How can a small protein grip a surface where greasy side chains lie among charged ones? This site, on a nuclear pore complex subunit from Bacteroidota (possibly a single domain of it), is built from helices and loops rich in acidic residues, and covering them means making up for the water they lose. The binder is a 63-residue miniprotein with two helices joined by a loop.

The target sequence: METIKILGTDDTPSVTLDAANDLFEISGRSLPEDVTAFYAPILAWLDEYAGSPNAKTVFTFKLVYFNTASSKLLLDVLMKLEEIHSDGHEVLVRWCYPEDDEDMRDAGEEYADIVDIPFEQVSYEVA

The starting binder: MSDREELEEAVAYYGEIFLRIIRRMNRKQPELRESDEALERALRDAIPSIRPMYRRKLARRNQ

In silico complex, binder last:
């Protein structure tokens, strides 16, 4: 499959989707001006990936902020992962949050309540 | 359950969760303003996904 590598900005996340190297990550800040246009290639990539997924997919979210419109598109990403999981392939979401960011930690718990896939909540130190 | 009742339950369930997520993000960075219209659009755009997701949740409860 073709690799997605999107360089992040102050207002859009970095995205790496690389099935051959088992790299699936969305990181940074998500408040794109056109959220549907930003996430459309990501969702299309996941649709194709779901046809022949790796035996195990560890998908990492390392976000420091996301706006309301992004919250819906992140749910769409998680739903693609839930489809892969329900088809019998192993999926793990790694929800990474700064150790002092209880709001981001708790947002991950809210998403975990919505979708039926395993979540791993991972704190990290802020330098 | 009728299709309308199912949709209403799904919207109520997932709407409450989205509101909690949004309040957490607004608390983190209140200077990054978002309108009520942005929330309404996000919920409206989620409707096609919400019903089948809720059906799966109900099916699991019965297993």

Every structure and every verdict on binding here comes from computation, with no measurement behind it.

In the binder's loop, Gln29 hydrogen-bonds to target Arg29 and rests against target Tyr65. Would you agree that the Q29E variant is a better binder than the starting design?

Agreed, it is predicted to bind better, and it becomes the best design so far. Glu29 keeps the tyrosine contact and forms a salt bridge with target Arg29. Glutamate has nearly the shape of glutamine, so the added charge is the likely benefit.

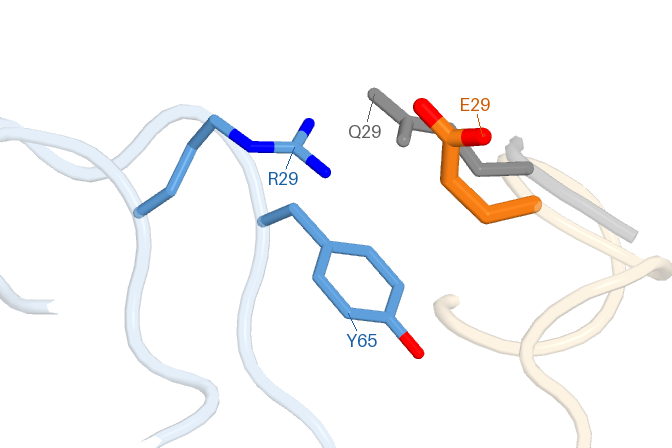
Q29E beside target Arg29 and Tyr65, with the old side chain in gray, the new one in orange and target residues in blue. In every panel, a dashed line is a polar contact in that particular model; the discussion ignores those that don't recur across predictions.

Binder Met25 lies against target Tyr65, Phe66 and Met104. In the binder's loop, Leu32 touches target Tyr65, while Glu34 meets target Asn67 and hydrogen-bonds to target Thr68. How would you describe the impact of M25V/L32R/E34D?

Strongly negative, the prediction says. The variant cannot be placed reliably on the target, so its contacts are unknown. Shortening two side chains and charging a hydrophobic one may all contribute, but this variant cannot separate them.

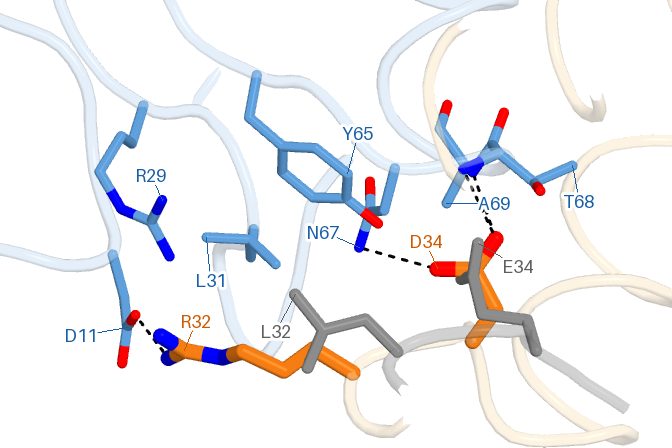
E34D and L32R near target Arg29, Tyr65, Asn67 and Thr68.

Arg55, on the binder's second helix, makes no lasting contact with the target. Does R55A make this a better binder?

Yes, predicted binding improves, and the change is kept. Ala55 does not engage the target either, but contacts shift elsewhere: binder Ile17 gains target Asp113 and binder Ser49 hydrogen-bonds to target Asp76, while binder Arg20 eases away from target Glu110. The effect appears indirect, perhaps because alanine steadies the helix or relieves crowding of positive charge.

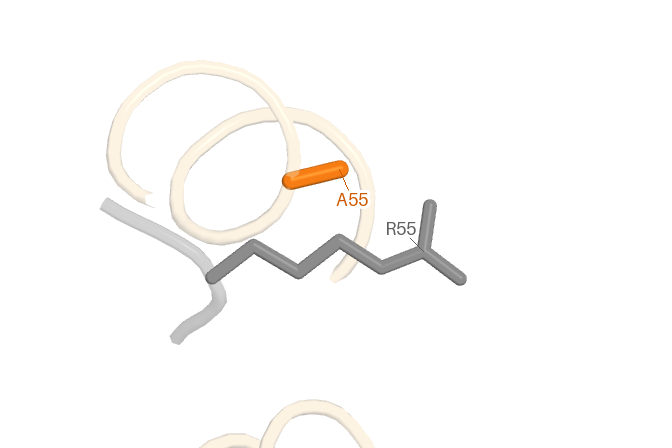
R55A, with no target residue near enough to draw.

Binder Phe18 sits against target Ser71, Lys72 and Leu75. Binder Lys28 pairs with target Asp101 and touches Tyr65 and Asp103, and binder Glu34 hydrogen-bonds to target Thr68. Would you agree that F18V/K28E/E34R beats the best design so far?

No, it is predicted to bind far worse, and no dependable bound arrangement emerges. Losing an aromatic ring and reversing two charges could each be costly, though none can be singled out.

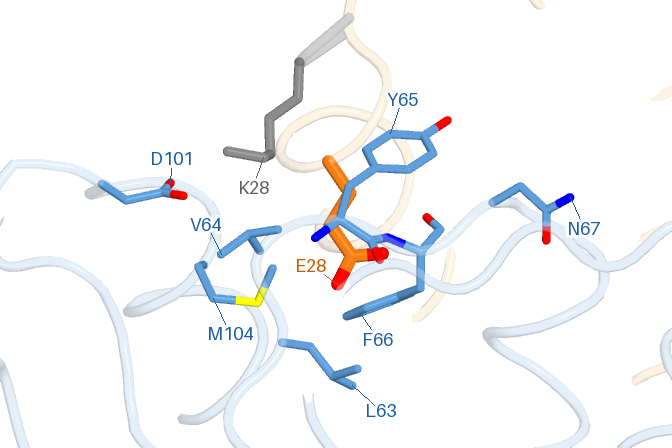
K28E, with the variant laid onto the earlier design's pose, near target Val64, Tyr65, Asp101 and Met104.

Ala38, early in the binder's second helix, only grazes target Thr68. What impact does A38H have on binding?

A large negative one is predicted. His38 still only grazes the threonine. Elsewhere, binder Asp45 leaves target Lys72, and binder Arg56 and Arg60 gain salt bridges. A larger residue here may disturb how the helix sits, but the contacts offer no clear explanation.

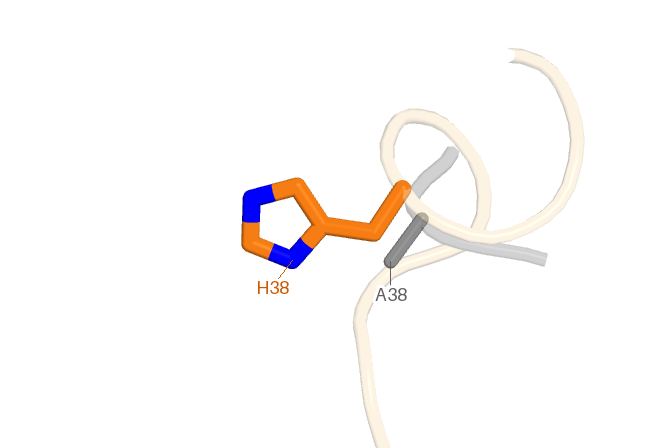
A38H, with no target residue within drawing range.

Arg20, on the binder's first helix, makes only light contact with target Glu110. Does R20K improve the binder?

No, it gives a far worse one in the prediction. Lys20 keeps the positive charge and actually settles against target Glu110, while binder Ile17 loses target Asp113 and binder Arg56 switches from target Glu83 to Glu82. These mixed shifts do not account for so large a drop.

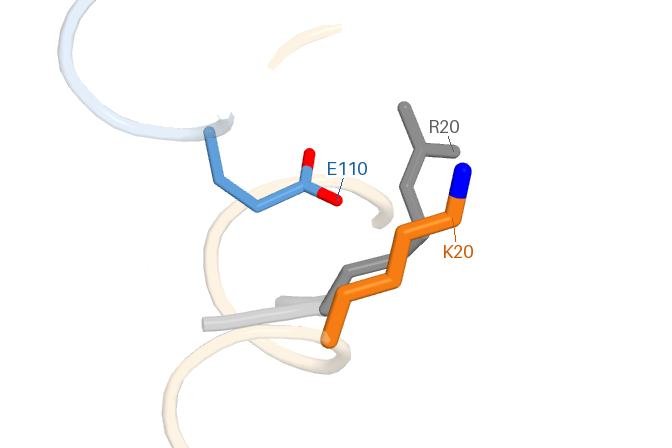
R20K beside target Glu110.

Arg24, a turn further along the same helix, forms salt bridges with target Asp103, Asp106 and Glu110 and touches Ala107. Suppose someone calls the R24E variant a better binder: do you agree?

Disagree; its modelled binding is worse. Glu24 puts a negative charge close to target Asp106 and Glu110. Exchanging attraction for repulsion in this acidic patch is the likely cause.

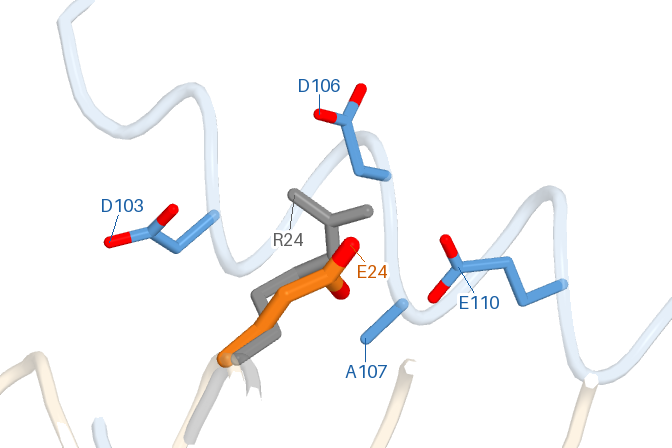
R24E among target Asp103, Asp106, Ala107 and Glu110.

Met25, near the end of the binder's first helix, nestles against target Tyr65, Phe66 and Met104. How would you describe the impact of M25L alone?

Very negative, by the computation, which finds no trustworthy placement for the variant. Leucine is hydrophobic too, but it branches, as does the valine tried earlier. The spot probably needs methionine's slender, flexible reach.

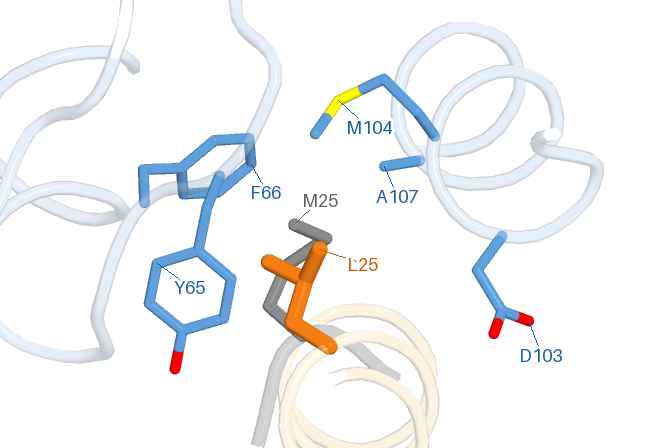
M25L near target Tyr65, Phe66 and Met104.

Tyr14, on the binder's first helix, leans on target Ile114. Does Y14L make a better binder?

Yes, it is expected to, and it joins Q29E and R55A in the best design so far. Leu14 merely brushes target Asp113 and Ile114, so the contacts do not explain the gain. Leucine's greater preference for helices is one possibility.

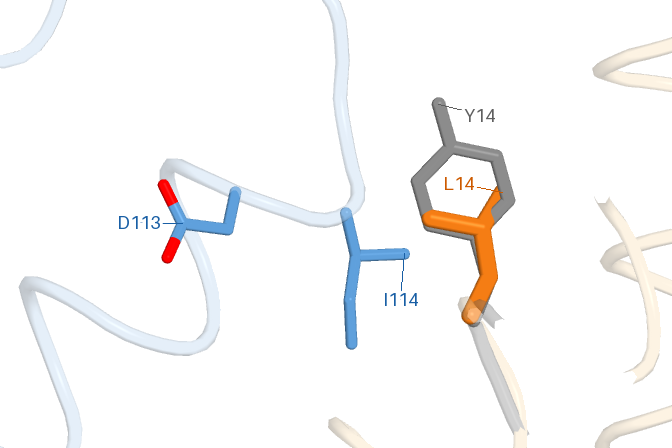
Y14L beside target Asp113 and Ile114.

Glu34, in the binder's loop, lies against target Thr68 and hydrogen-bonds to its side chain and backbone. Would you agree that the E34D variant binds better than the best design so far?

No, it is predicted to be far worse. Asp34 keeps those same interactions, but binder Ser49 loses its hydrogen bond to target Asp76, among other shifts. Reaching the threonine with a shorter side chain may strain the loop or tug the binder out of position.

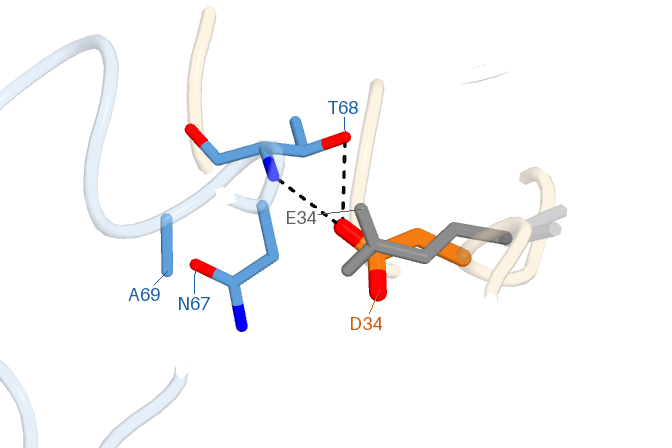
E34D near target Asn67, Thr68 and Ala69.

Binder Phe18 now contacts target Ser71, Lys72, Leu75 and Ile114, whereas binder Ala38 and Lys57 just skim target Thr68 and Asp116, respectively. What is the impact of F18L/A38N/K57Y?

Sharply negative, according to the prediction, with no reliable complex to inspect. Removing the well-packed phenyl ring is a plausible cause, but so is enlarging binder position 38, and the new tyrosine cannot be ruled out.

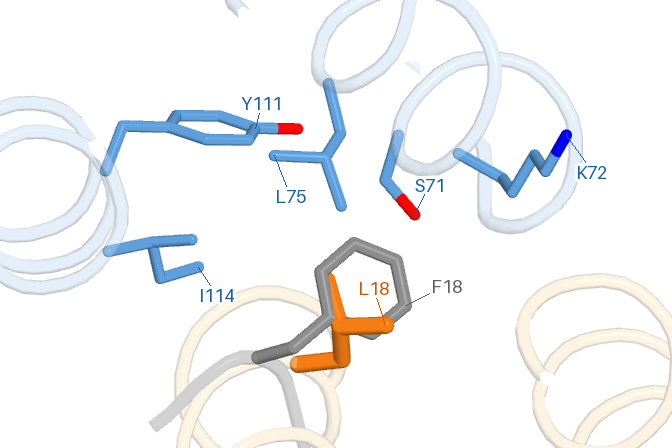
F18L among target Ser71, Lys72, Leu75, Tyr111 and Ile114.

Binder Ala38 still sits at the edge of contact with target Thr68. Does A38E make this a better binder?

No, a much worse one is predicted. Glu38 finds no steady partner, and binder Ala42, a turn away, loses its contact with target Thr68. Together with the histidine result, this suggests that a small residue lets the helix lie close to the target.

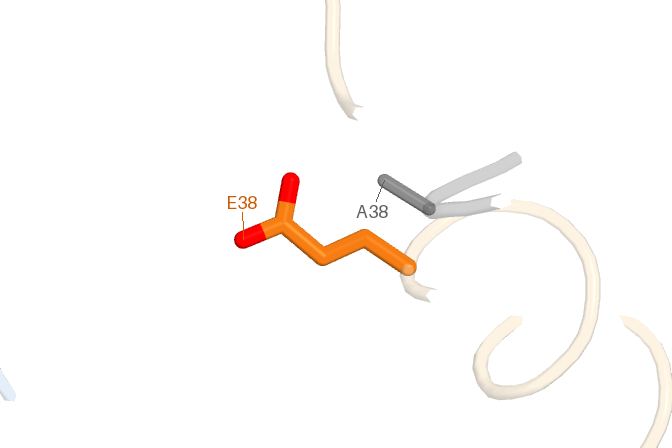
A38E, with no target residue close enough to show.

Asp36, at the start of the binder's second helix, has no persistent target contact. Would you agree that D36P gives a better binder?

No, its computed binding is far worse. Pro36 also stays clear of the target, yet binder Ala42, Ser49 and Met53 lose contacts with target Thr68, Asp76 and Glu82, respectively. Proline's rigid backbone may alter the direction in which the helix leaves the loop.

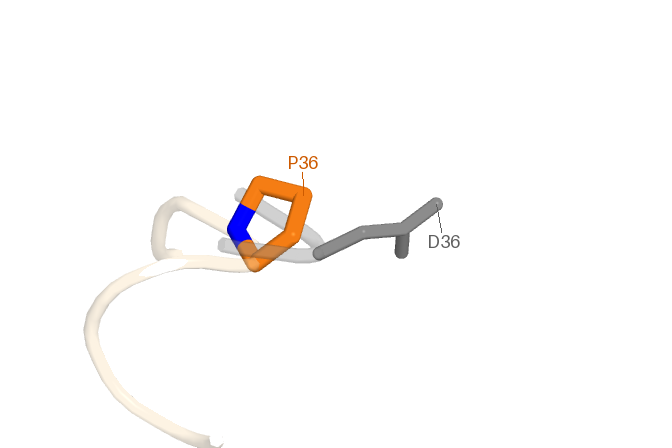
D36P, shown without target residues because none is close enough.

Binder Glu29 pairs with target Arg29 and touches Tyr65. On the binder's second helix, Asp45 meets target Lys72, and Met53 lies against target Met79, Glu82, Ile114 and Val115. How would you describe the impact of E29V/D45W/M53Y?

Positive, in the prediction, and all three changes are carried forward. Val29 gives up the salt bridge but stays on target Tyr65. Trp45 spreads across target Val35, Ala69, Lys72 and Leu73. Tyr53 keeps most of methionine's packing and adds hydrogen bonds to target Glu82 and the backbone of Ile114. The aromatic residues may more than repay the lost charge pair, though no change is tested alone.

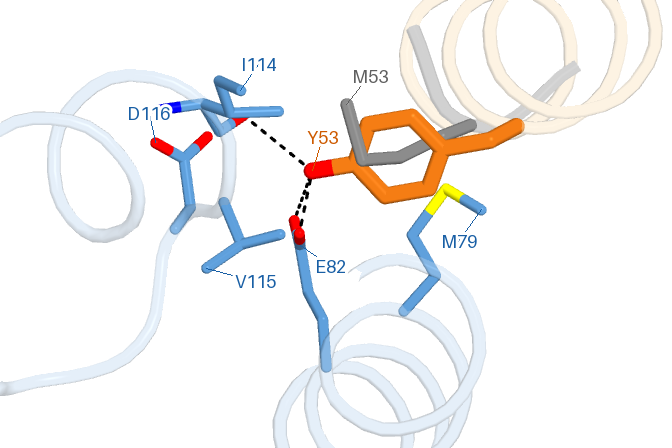
M53Y among target Met79, Glu82, Ile114, Val115 and Asp116.

Lys57, late in the binder's second helix, now forms salt bridges with target Glu82 and Asp116. Does K57L improve the binder?

No, it is predicted to make it far worse. Leu57 touches target Ile114, but its salt bridges are gone, as is the hydrogen bond from binder Ser49 to target Asp76. A hydrophobic contact seems a poor substitute for positive charge between these acids.

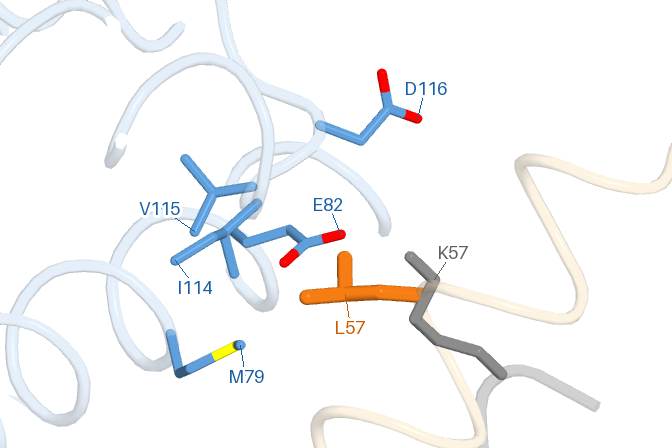
K57L, with the old binder laid onto the new pose, near target Glu82, Ile114 and Asp116.

Binder Met25 rests on target Phe66 and Met104. Would you agree that the M25R variant is better than the best design so far?

No, predicted binding is far worse, and the variant's position on the target is uncertain. Arginine is long and flexible, but its bulky charged tip probably suits this hydrophobic spot poorly, even with acids nearby.

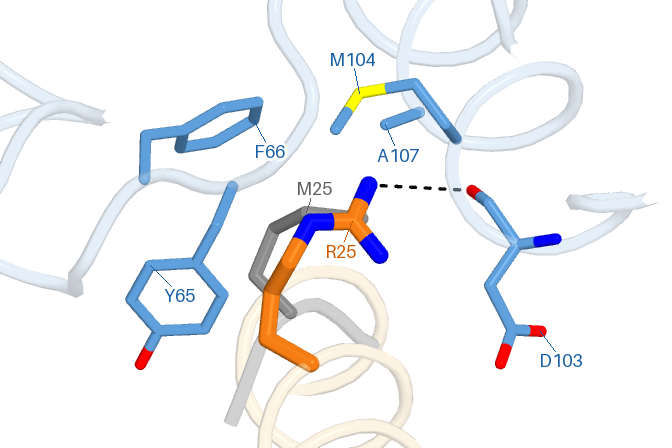
M25R near target Phe66, Asp103 and Met104.

The best design overall is the one produced by E29V/D45W/M53Y. It differs from the start by Y14L/Q29V/D45W/M53Y/R55A and is predicted to bind far better, with a confidently modelled interface.

Its sequence: MSDREELEEAVAYLGEIFLRIIRRMNRKVPELRESDEALERALRWAIPSIRPYYARKLARRNQ

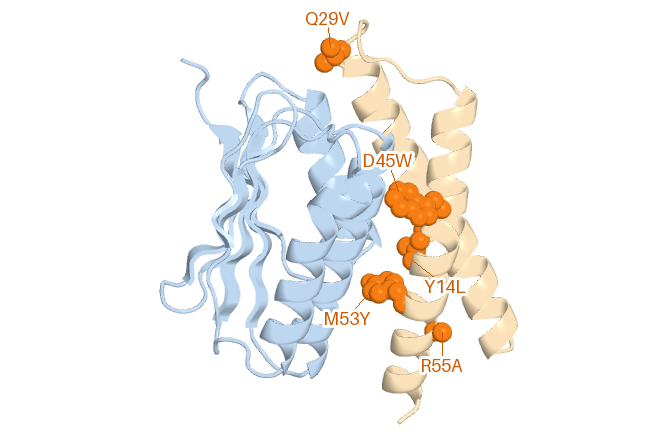
The whole final complex, with the target in pale blue, the binder in pale orange and side chains that differ from the start as orange spheres.

What, then, does this target want from a binder?

The predictions favor a hydrophobic center bordered by positive charge. On the binder's first helix, that means Phe18 against target Leu75, Ile21 against target Phe66 and Tyr111, and an unbranched, uncharged Met25 against target Phe66 and Met104. On the second helix, the aromatic Trp45 and Tyr53 are favored as a set with loop residue Val29. Around this center, binder Arg24 and Lys57 meet the target's acidic patches, with Arg20 and Lys28 adding salt bridges, while binder Glu34 reaches target Thr68. Helix-friendly residues at binder positions 14 and 55 also help, despite little or no contact.

The predictions argue against reversing the charge at binder position 24, removing it at 57, enlarging Ala38 or putting proline at 36. They also discourage assuming that similar side chains are interchangeable, since R20K, M25L and E34D each carry a large predicted cost.